The binder covers a stretch near the target's N-terminus, a neighbouring strand and the start of the helix that follows, a surface where hydrophobic patches lie among acidic side chains. The target is a Roadblock/LAMTOR2 domain-containing protein from Parachela, and the binder is a nanobody, numbered sequentially along its chain. All structures and changes in binding here come from prediction, not measurement.

Target sequence: MMTTTKATRDMLDVDESEIDEILSRIKSHKGVLGVMVLTQDGVILRSTLDDETAASYASVVHDLVSRTRHGVRDLDPGNDLSFLRIRTKKHEIMVAPDRDYLLIVIQNPNAKEGQQEVLRVRSVQESDEDSDRIPK

Starting nanobody: QVQLVESGGGLVQAGDSLRLSCAASGRTSIINIMGWFRQAPGKERERVASIRLRSGRIDYADSVKGRFTISRDNAKRTLYLQMNTLKPEDTAVYYCAALTYSLNLYWGQGTQVTVSS

A model of the two together, with the target as the first chain:
């Protein structure tokens, strides 16, 4: 584990022990491909990813969280985003706001087969499809 | 790989102003936070000011608040430190620092600032 220098901590201006405890618990879980901790304004405080990958994920995830949080509050002003799970073709991106931080975990979902039915909606197989074909 | 080159140091009298510059080159797109540190003889290097490049948030050491201003020119990838109302205790080698998204920390060579009474 790379030790953070005093200069690095001074630039980050955060309580190192709290963040290190969170990271140590997460890194021991199976299937974890990467972990990041961001501030509320999107600055990376910790990352297991290389610089370019970390920059890309932090930017995209921070923007999505901001939009999702606004959407949740627009639907119900007394509510707030507590967890965001994004399942892609290759892996999952899980995002948890935690006090002053955003925790981002990228993991392989293969060991979680029993949780694939989260968004099953009742019988919406019928869609308003008109046969609008363009012949060639 | 990031390279930082400081300039603008020198010998001035108490009450004078100086402006330091730091030119960043190389893979500058991976820089997360930039800042200025200083080290006086026999003392540890200390943070003077920093700026988070994405948000623009700026932080200053208490000893320089109201006298120093950090700024940058995004087009030229240059960081500045405007130092006003200089005091003899501001005498130090000033270093530019860049922290990447993966927490790699890069330093410039330093520029000497000497403030005589």
């Amino acid at each position: 584990m790379m030790t953070t220098t005093k200069a690095t901590r001074d630039m980050l201006d955060v309580d190192e022990s709290e963040i290190d405890e969170i990271l140590s618990r997460i890194k021991s879980h199976k299937g974890v491909l990467g972990v990041m901790v961001l501030t509320q304004d999107g600055v990376i405080l910790r990352s297991t990813l290389d610089d370019e990958t970390a920059a890309s994920y932090a930017s995209v995830v921070h923007d999505l969280v901001s939009r999702t949080r606004h959407g949740v509050r627009d639907l119900d002003p007394g509510n707030d985003l507590s967890f965001l799970r994004i399942r892609t073709k290759k892996h999952e991106i899980m995002v948890a706001p935690d006090r002053d931080y955003l925790l981002i975990v990228i993991q392989n979902p293969n060991a979680k087969e029993g949780q694939q039915e989260v968004l099953r909606v009742r019988s919406v197989q019928e869609s308003d499809e008109d046969s609008d074909r363009i012949p060639k | 790989q990031v390279q930082l080159v400081e300039s603008g140091g020198g010998l001035v009298q108490a009450g004078d102003s100086l402006r330091l510059s730091c030119a960043a080159s190389g893979r500058t797109s991976i820089i997360n936070i930039m800042g200025w540190f200083r080290q006086a003889p026999g003392k540890e290097r200390e943070r003077v000011a920093s700026i988070r490049l994405r948000s623009g948030r700026i932080d200053y050491a208490d000893s320089v608040k109201g006298r120093f201003t950090i700024s940058r020119d995004n087009a030229k990838r240059t960081l500045y430190l405007q130092m006003n109302t200089l005091k003899p205790e501001d005498t130090a080698v000033y270093y530019c620092a860049a922290l990447t998204y993966s927490l790699n920390l890069y330093w410039g060579q330093g520029t000497q600032v000497t403030v005589s009474s």

At the outset, binder Ile33, Phe37, Ala97 and Leu99 gather around target Met11. CDR3 runs past the target's Leu45 and Arg46 and hydrogen-bonds to its Asp51, while CDR2 reaches its Val43 and Asp41. Each variant is built on, and compared with, the best design so far, called the template.

## Variant 1: positions 32 and 103

With lysine in place of Asn32 (CDR1) and glutamate in place of Leu103 (CDR3), predicted binding is weaker. Asn32 hydrogen-bonds to the backbone of target Ile44, and Leu103 rests against target Leu12, Leu45 and Arg46. Charges may suit neither spot, but the variant cannot be placed reliably, and the two effects cannot be separated. The template stays.

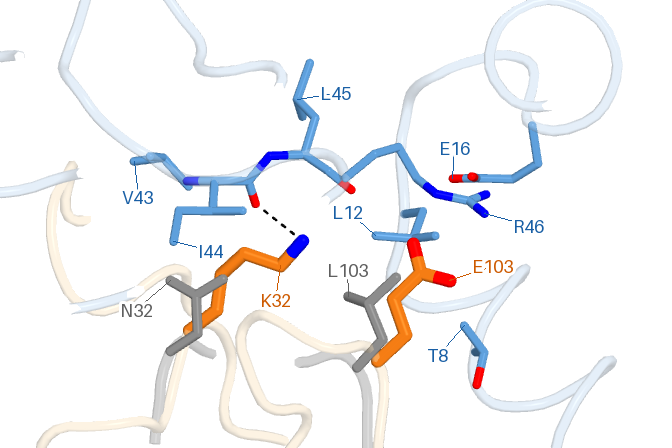
The Asn32-to-lysine and Leu103-to-glutamate swaps near target Leu12, Ile44, Leu45 and Arg46, with old side chains gray, new ones orange and target residues blue. Here and below, any dashes link polar atoms that lie close in one sampled model; a bond that most other predictions lack is treated as absent in the text.

## Variant 2: position 52

Asparagine in place of Arg52 (CDR2) is predicted to boost binding. The arginine forms a salt bridge with target Asp41, touches Val43 and hydrogen-bonds to the Leu12 backbone. The asparagine instead hydrogen-bonds to target Asp13 and Glu16. The binder shifts, its Arg57 reaches target Asp13 and Asp15, and its Asp59 no longer sits unfavorably close to that Asp13. The short amide seems to let CDR2 settle against the acidic loop. This becomes the template.

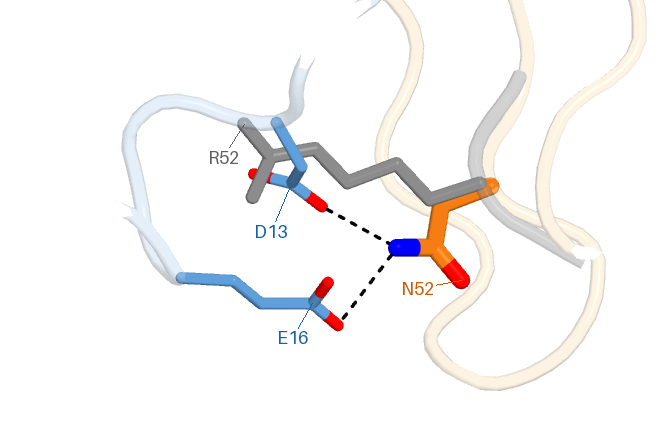
The Arg52-to-asparagine swap beside target Asp13 and Glu16, with the old binder laid onto the new pose.

## Variant 3: positions 58 and 101

Threonine in place of Ile58 (CDR2) and proline in place of Tyr101 (CDR3) send computed binding sharply up. Neither residue at 58 keeps a lasting contact. Proline retains the backbone hydrogen bond with target Ser47 and the contact with Ile44, and trades Leu45 for Arg46. Binder Asn32 gains hydrogen bonds to the backbone of target Ile44 and Leu45. Proline may stiffen the loop usefully, though neither swap is tested alone. Both carry forward.

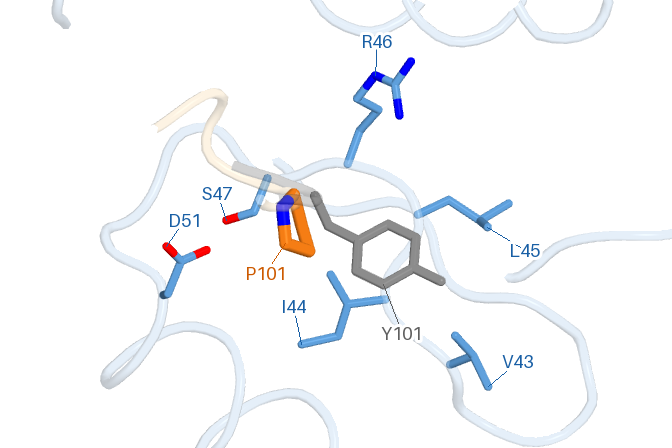
The Tyr101-to-proline swap beside target Ile44, Leu45, Arg46 and Ser47.

## Variant 4: positions 98, 101 and 105

Three CDR3 swaps, leucine in place of Ala98, tyrosine in place of Pro101 and serine in place of Leu105, are predicted to be strongly deleterious. In the template, Ala98 grazes target Met11, Pro101 lies along the strand and Leu105 touches target Ala7. Crowding at 98 or lost hydrophobic contact at 105 could matter, but no dependable complex emerges to show it. None is kept.

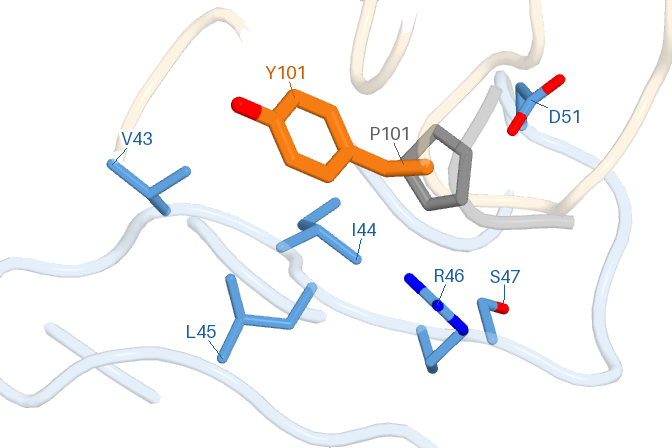
The Pro101-to-tyrosine swap near target Ile44, Arg46 and Ser47, with the variant laid onto the earlier pose.

## Variant 5: positions 32 and 102

With serine in place of Asn32 and threonine in place of Ser102 (CDR3), the binder is predicted to bind far more weakly. Serine loses both hydrogen bonds to the target strand, perhaps for lack of reach. Threonine still hydrogen-bonds to target Asp51, but the additional bond from the binder's backbone is gone. Either loss could contribute, and the template stands.

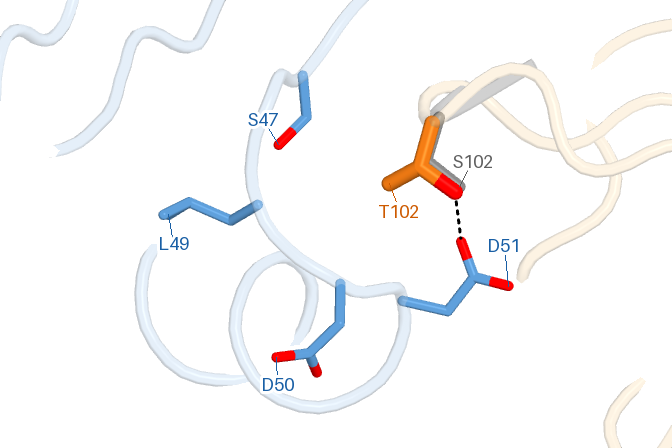
The Ser102-to-threonine swap beside target Asp50 and Asp51.

## Variant 6: positions 33, 99 and 102

Predicted binding is much weaker with glycine in place of Ile33 (CDR1), isoleucine in place of Leu99 (CDR3) and asparagine in place of Ser102. Glycine removes a side chain that covers target Met11 and Leu12, while the other swaps reshape residues facing target Thr8 and Asp51. The modelled placement is too uncertain to single out a cause. All three are dropped.

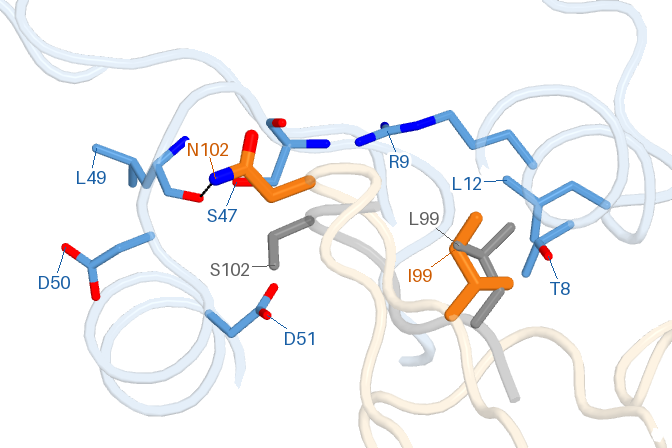
The Leu99-to-isoleucine and Ser102-to-asparagine swaps near target Thr8, Leu12, Asp50 and Asp51.

## Variant 7: position 52

Arginine in place of Asn52 is predicted to diminish binding greatly. It recovers the salt bridge with target Asp41 but gives up the hydrogen bonds to Asp13 and Glu16. Binder Arg57 also loses its salt bridge with target Asp13 and its contact with Asp15. One ion pair apparently cannot replace that network, so Asn52 stays.

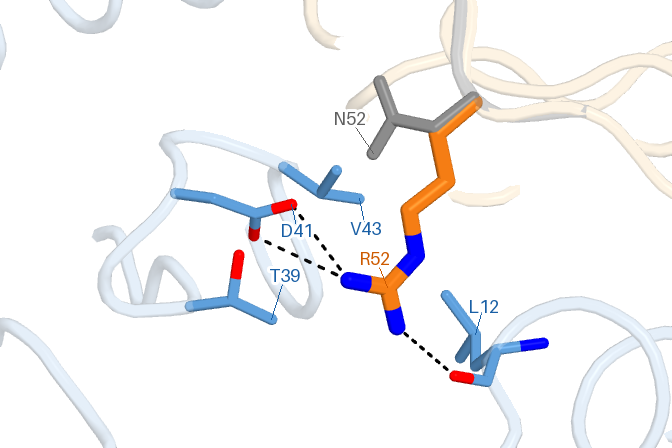
The Asn52-to-arginine swap near target Leu12, Asp41 and Val43, with the old binder laid onto the new pose.

## Variant 8: positions 33 and 102

Computed binding goes down steeply with valine in place of Ile33 and glutamine in place of Ser102. The smaller valine keeps target Met11 but loses Leu12. Glutamine hydrogen-bonds to target Asp51 and the Leu49 backbone, yet the binder's backbone bond to that aspartate disappears, as does binder Thr100's hold on it. Both patches appear to loosen, and neither swap is kept.

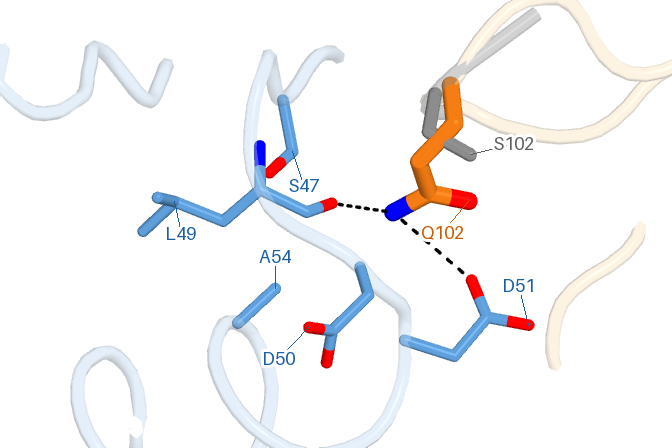
The Ser102-to-glutamine swap beside target Leu49, Asp50 and Asp51.

## Variant 9: position 99

Aspartate in place of Leu99 is predicted to be highly deleterious. The leucine nestles against target Thr8 and Met11. No trustworthy arrangement is found for the variant, but burying a carboxylate against a largely nonpolar patch, on an already acidic target, is probably costly. Leu99 remains.

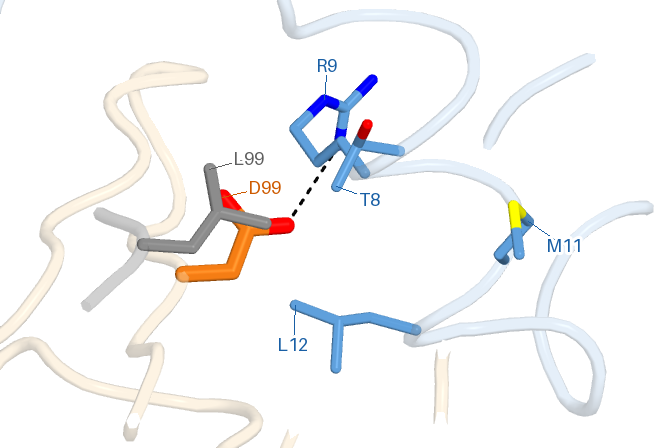
The Leu99-to-aspartate swap near target Thr8, Met11 and Leu12.

## Variant 10: positions 33, 101 and 102

With leucine in place of Ile33, aspartate in place of Pro101 and arginine in place of Ser102, predicted binding is far weaker. The swaps alter the contact with target Met11 and Leu12, put a charge where proline meets target Ile44, and replace the small hydroxyl serving target Asp51. Without a credible model of the complex, their shares are unknown. The template is unchanged.

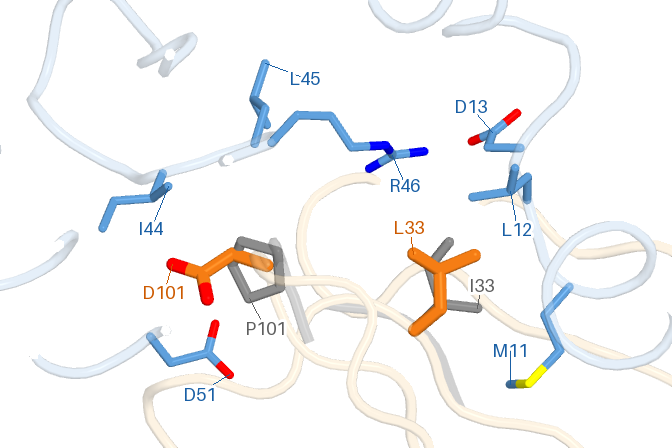
The Ile33-to-leucine and Pro101-to-aspartate swaps near target Met11, Leu12 and Ile44, with the variant laid onto the earlier pose.

## Variant 11: position 52

Lysine in place of Asn52 sends computed binding down by a wide margin. It leaves target Asp13 and Glu16 to lean on Val43, the binder shifts, and binder Arg57 again loses the acidic loop. As with arginine, a long cation here seems to hold CDR2 in a less favorable position, despite the nearby acids. Asn52 is retained.

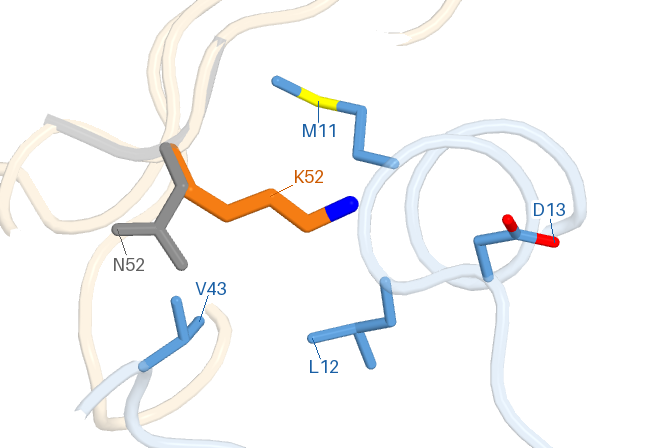
The Asn52-to-lysine swap near target Leu12, Asp13 and Val43, with the old binder laid onto the new pose.

## Variant 12: position 102

Tyrosine in place of Ser102 is predicted to diminish binding markedly. The ring spreads over target Ser47, Asp50, Asp51 and Ala54, but both hydrogen bonds to Asp51 vanish. Binder Asn32 and Asn52 also lose their bonds to target Ile44 and Asp13, respectively. Broader contact seems a poor exchange for serine's close polar fit, and serine stays.

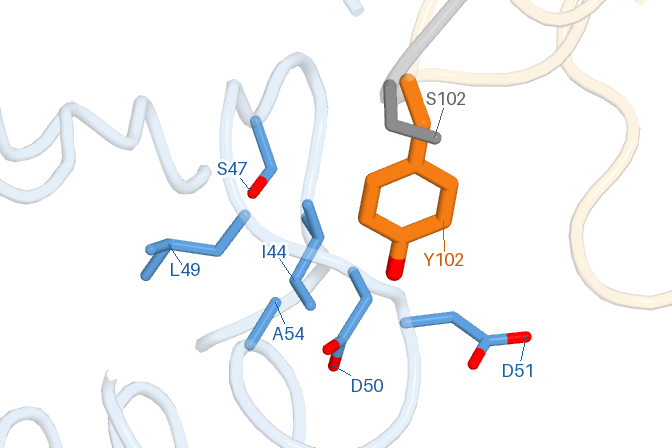
The Ser102-to-tyrosine swap beside target Ser47, Asp50, Asp51 and Ala54.

## Variant 13: positions 29 and 101

With aspartate in place of Ser29 (CDR1) and tyrosine in place of Pro101, the binder is predicted to bind more weakly. Position 29 has no persistent contact either way. Tyrosine keeps the backbone bond with target Ser47 and touches Ile44 and Leu45, but binder Asn32 loses its bonds to those last two residues. That loss may explain the decline. The template holds.

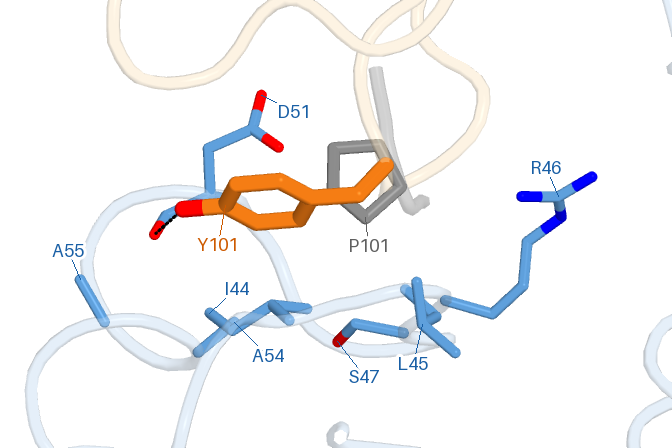
The Pro101-to-tyrosine swap near target Ile44, Leu45, Ser47 and Asp51.

## Variant 14: positions 29, 33 and 101

With aspartate in place of Ser29, phenylalanine in place of Ile33 and tyrosine in place of Pro101, predicted binding is stronger. Only Phe33 distinguishes this from variant 13, so it makes the difference in this setting. Its ring spans target Leu12 and Arg46, where isoleucine meets Met11 and Leu12. Tyr101 now lies against target Ile44, Asp51 and Ala54 and hydrogen-bonds to the Asp51 backbone. Binder Asn32 keeps its bonds, and Asp29 still has no stable partner. The larger ring plausibly seats the neighbouring loop better. All three swaps enter the template.

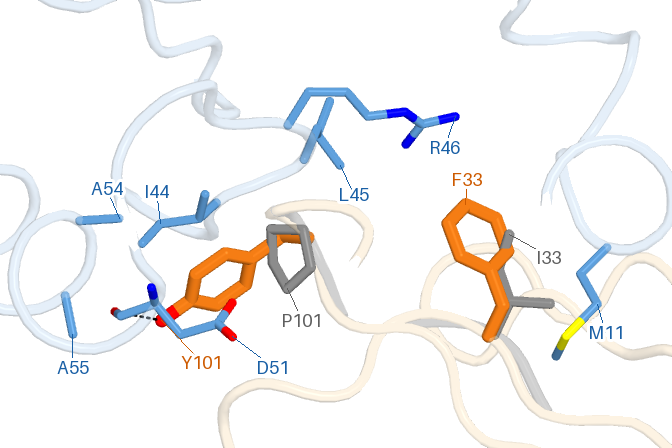
The Ile33-to-phenylalanine and Pro101-to-tyrosine swaps near target Met11, Ile44, Arg46, Asp51 and Ala54.

## Variant 15: positions 27, 34 and 54

Lysine in place of Arg27 and leucine in place of Met34 (both CDR1), with glutamate in place of Arg54 (CDR2), are predicted to be strongly deleterious. Arg27 only brushes target Glu52 and Ala55, and Met34 skims target Met11, while Arg54 rests on target Val43 and Leu45. Reversing a charge near an acidic surface is a plausible cause, but the variant's position is unresolved and no swap is isolated. None carries forward.

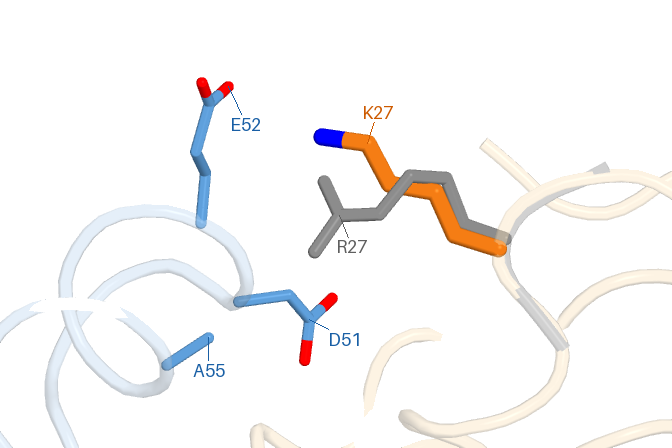
The Arg27-to-lysine swap near target Asp51, Glu52 and Ala55, with the variant laid onto the earlier pose.

## Variant 16: positions 33 and 55

Computed binding goes down substantially with isoleucine in place of Phe33 and glycine in place of Ser55 (CDR2). Isoleucine touches target Met11 and Val43 instead of Leu12 and Arg46, and glycine loses serine's faint contact with target Asp13. The binder shifts, and its Asn52 lets go of that aspartate. This fits a positioning role for Phe33, although the glycine may contribute. The template stays.

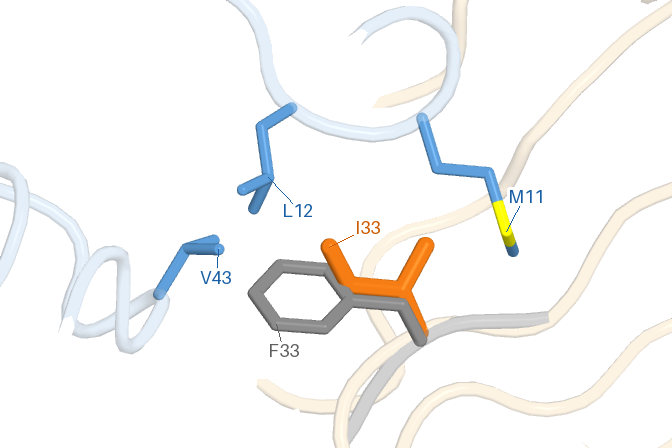
The Phe33-to-isoleucine swap near target Met11, Leu12 and Val43, with the old binder laid onto the new pose.

## Variant 17: position 103

With asparagine in place of Leu103, the binder is predicted to bind much more weakly. Leucine only lightly meets target Leu12 and Arg46, whereas asparagine touches Thr8 and hydrogen-bonds to Asp20 and Arg46. However, binder Phe33 leaves target Arg46, and binder Asn52 loses its bond to target Glu16. The new bonds may come at the expense of the surrounding fit. Leu103 is kept.

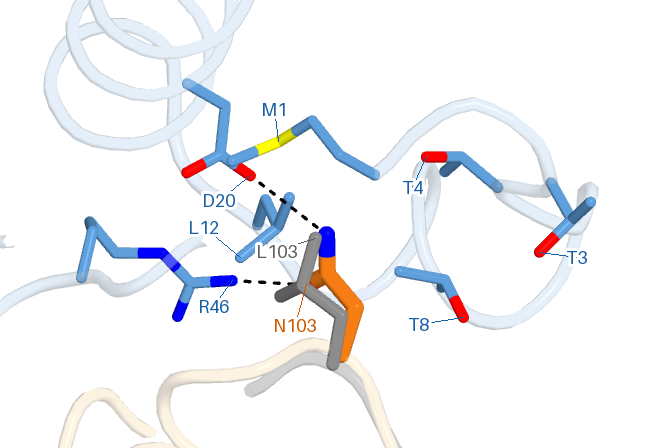
The Leu103-to-asparagine swap near target Thr8, Leu12, Asp20 and Arg46.

## What the target wants from a binder

Variant 14 is the best design overall, with a confidently modelled interface and much stronger predicted binding than the start. It differs from the starting nanobody by Asp29, Phe33, Asn52 and Thr58.

Final nanobody: QVQLVESGGGLVQAGDSLRLSCAASGRTDIINFMGWFRQAPGKERERVASINLRSGRTDYADSVKGRFTISRDNAKRTLYLQMNTLKPEDTAVYYCAALTYSLNLYWGQGTQVTVSS

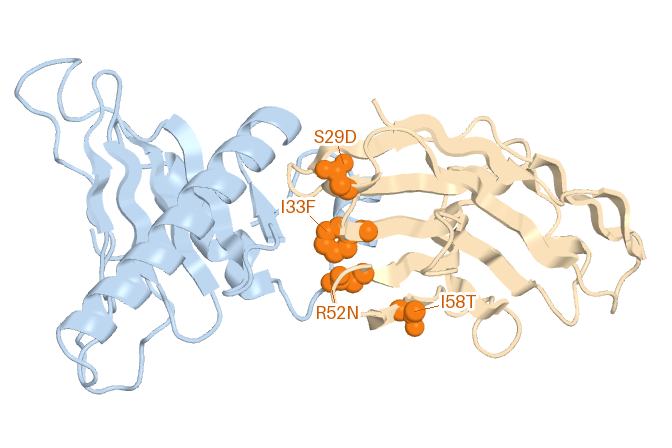
The final complex, with the target pale blue, the binder pale orange and side chains that differ from the start as orange spheres.

The predictions favor hydrophobic cover for the target's Ala7, Thr8, Met11 and Leu12, supplied by binder Phe37, Ala97, Leu99 and Trp107. An aromatic ring at binder position 33 extends that cover to target Arg46.

At the acidic loop, they favor a short amide at binder position 52 for target Asp13 and Glu16, with binder Arg57 forming salt bridges to target Asp13 and Asp15. Along the strand, binder Asn32 bonds to the backbone of target Ile44 and Leu45, and binder position 101 bonds to that of target Ser47. Proline serves at 101 alongside Ile33, as tyrosine does alongside Phe33. Target Asp51 is held by the binder's small polar Thr100, Ser102 and Asn104.

Single swaps argue against long cations at binder position 52, an acid at 99, a bulky ring at 102 and asparagine at 103. On this target, the predictions tend to disfavor a new contact that disturbs the hydrogen bonds around it.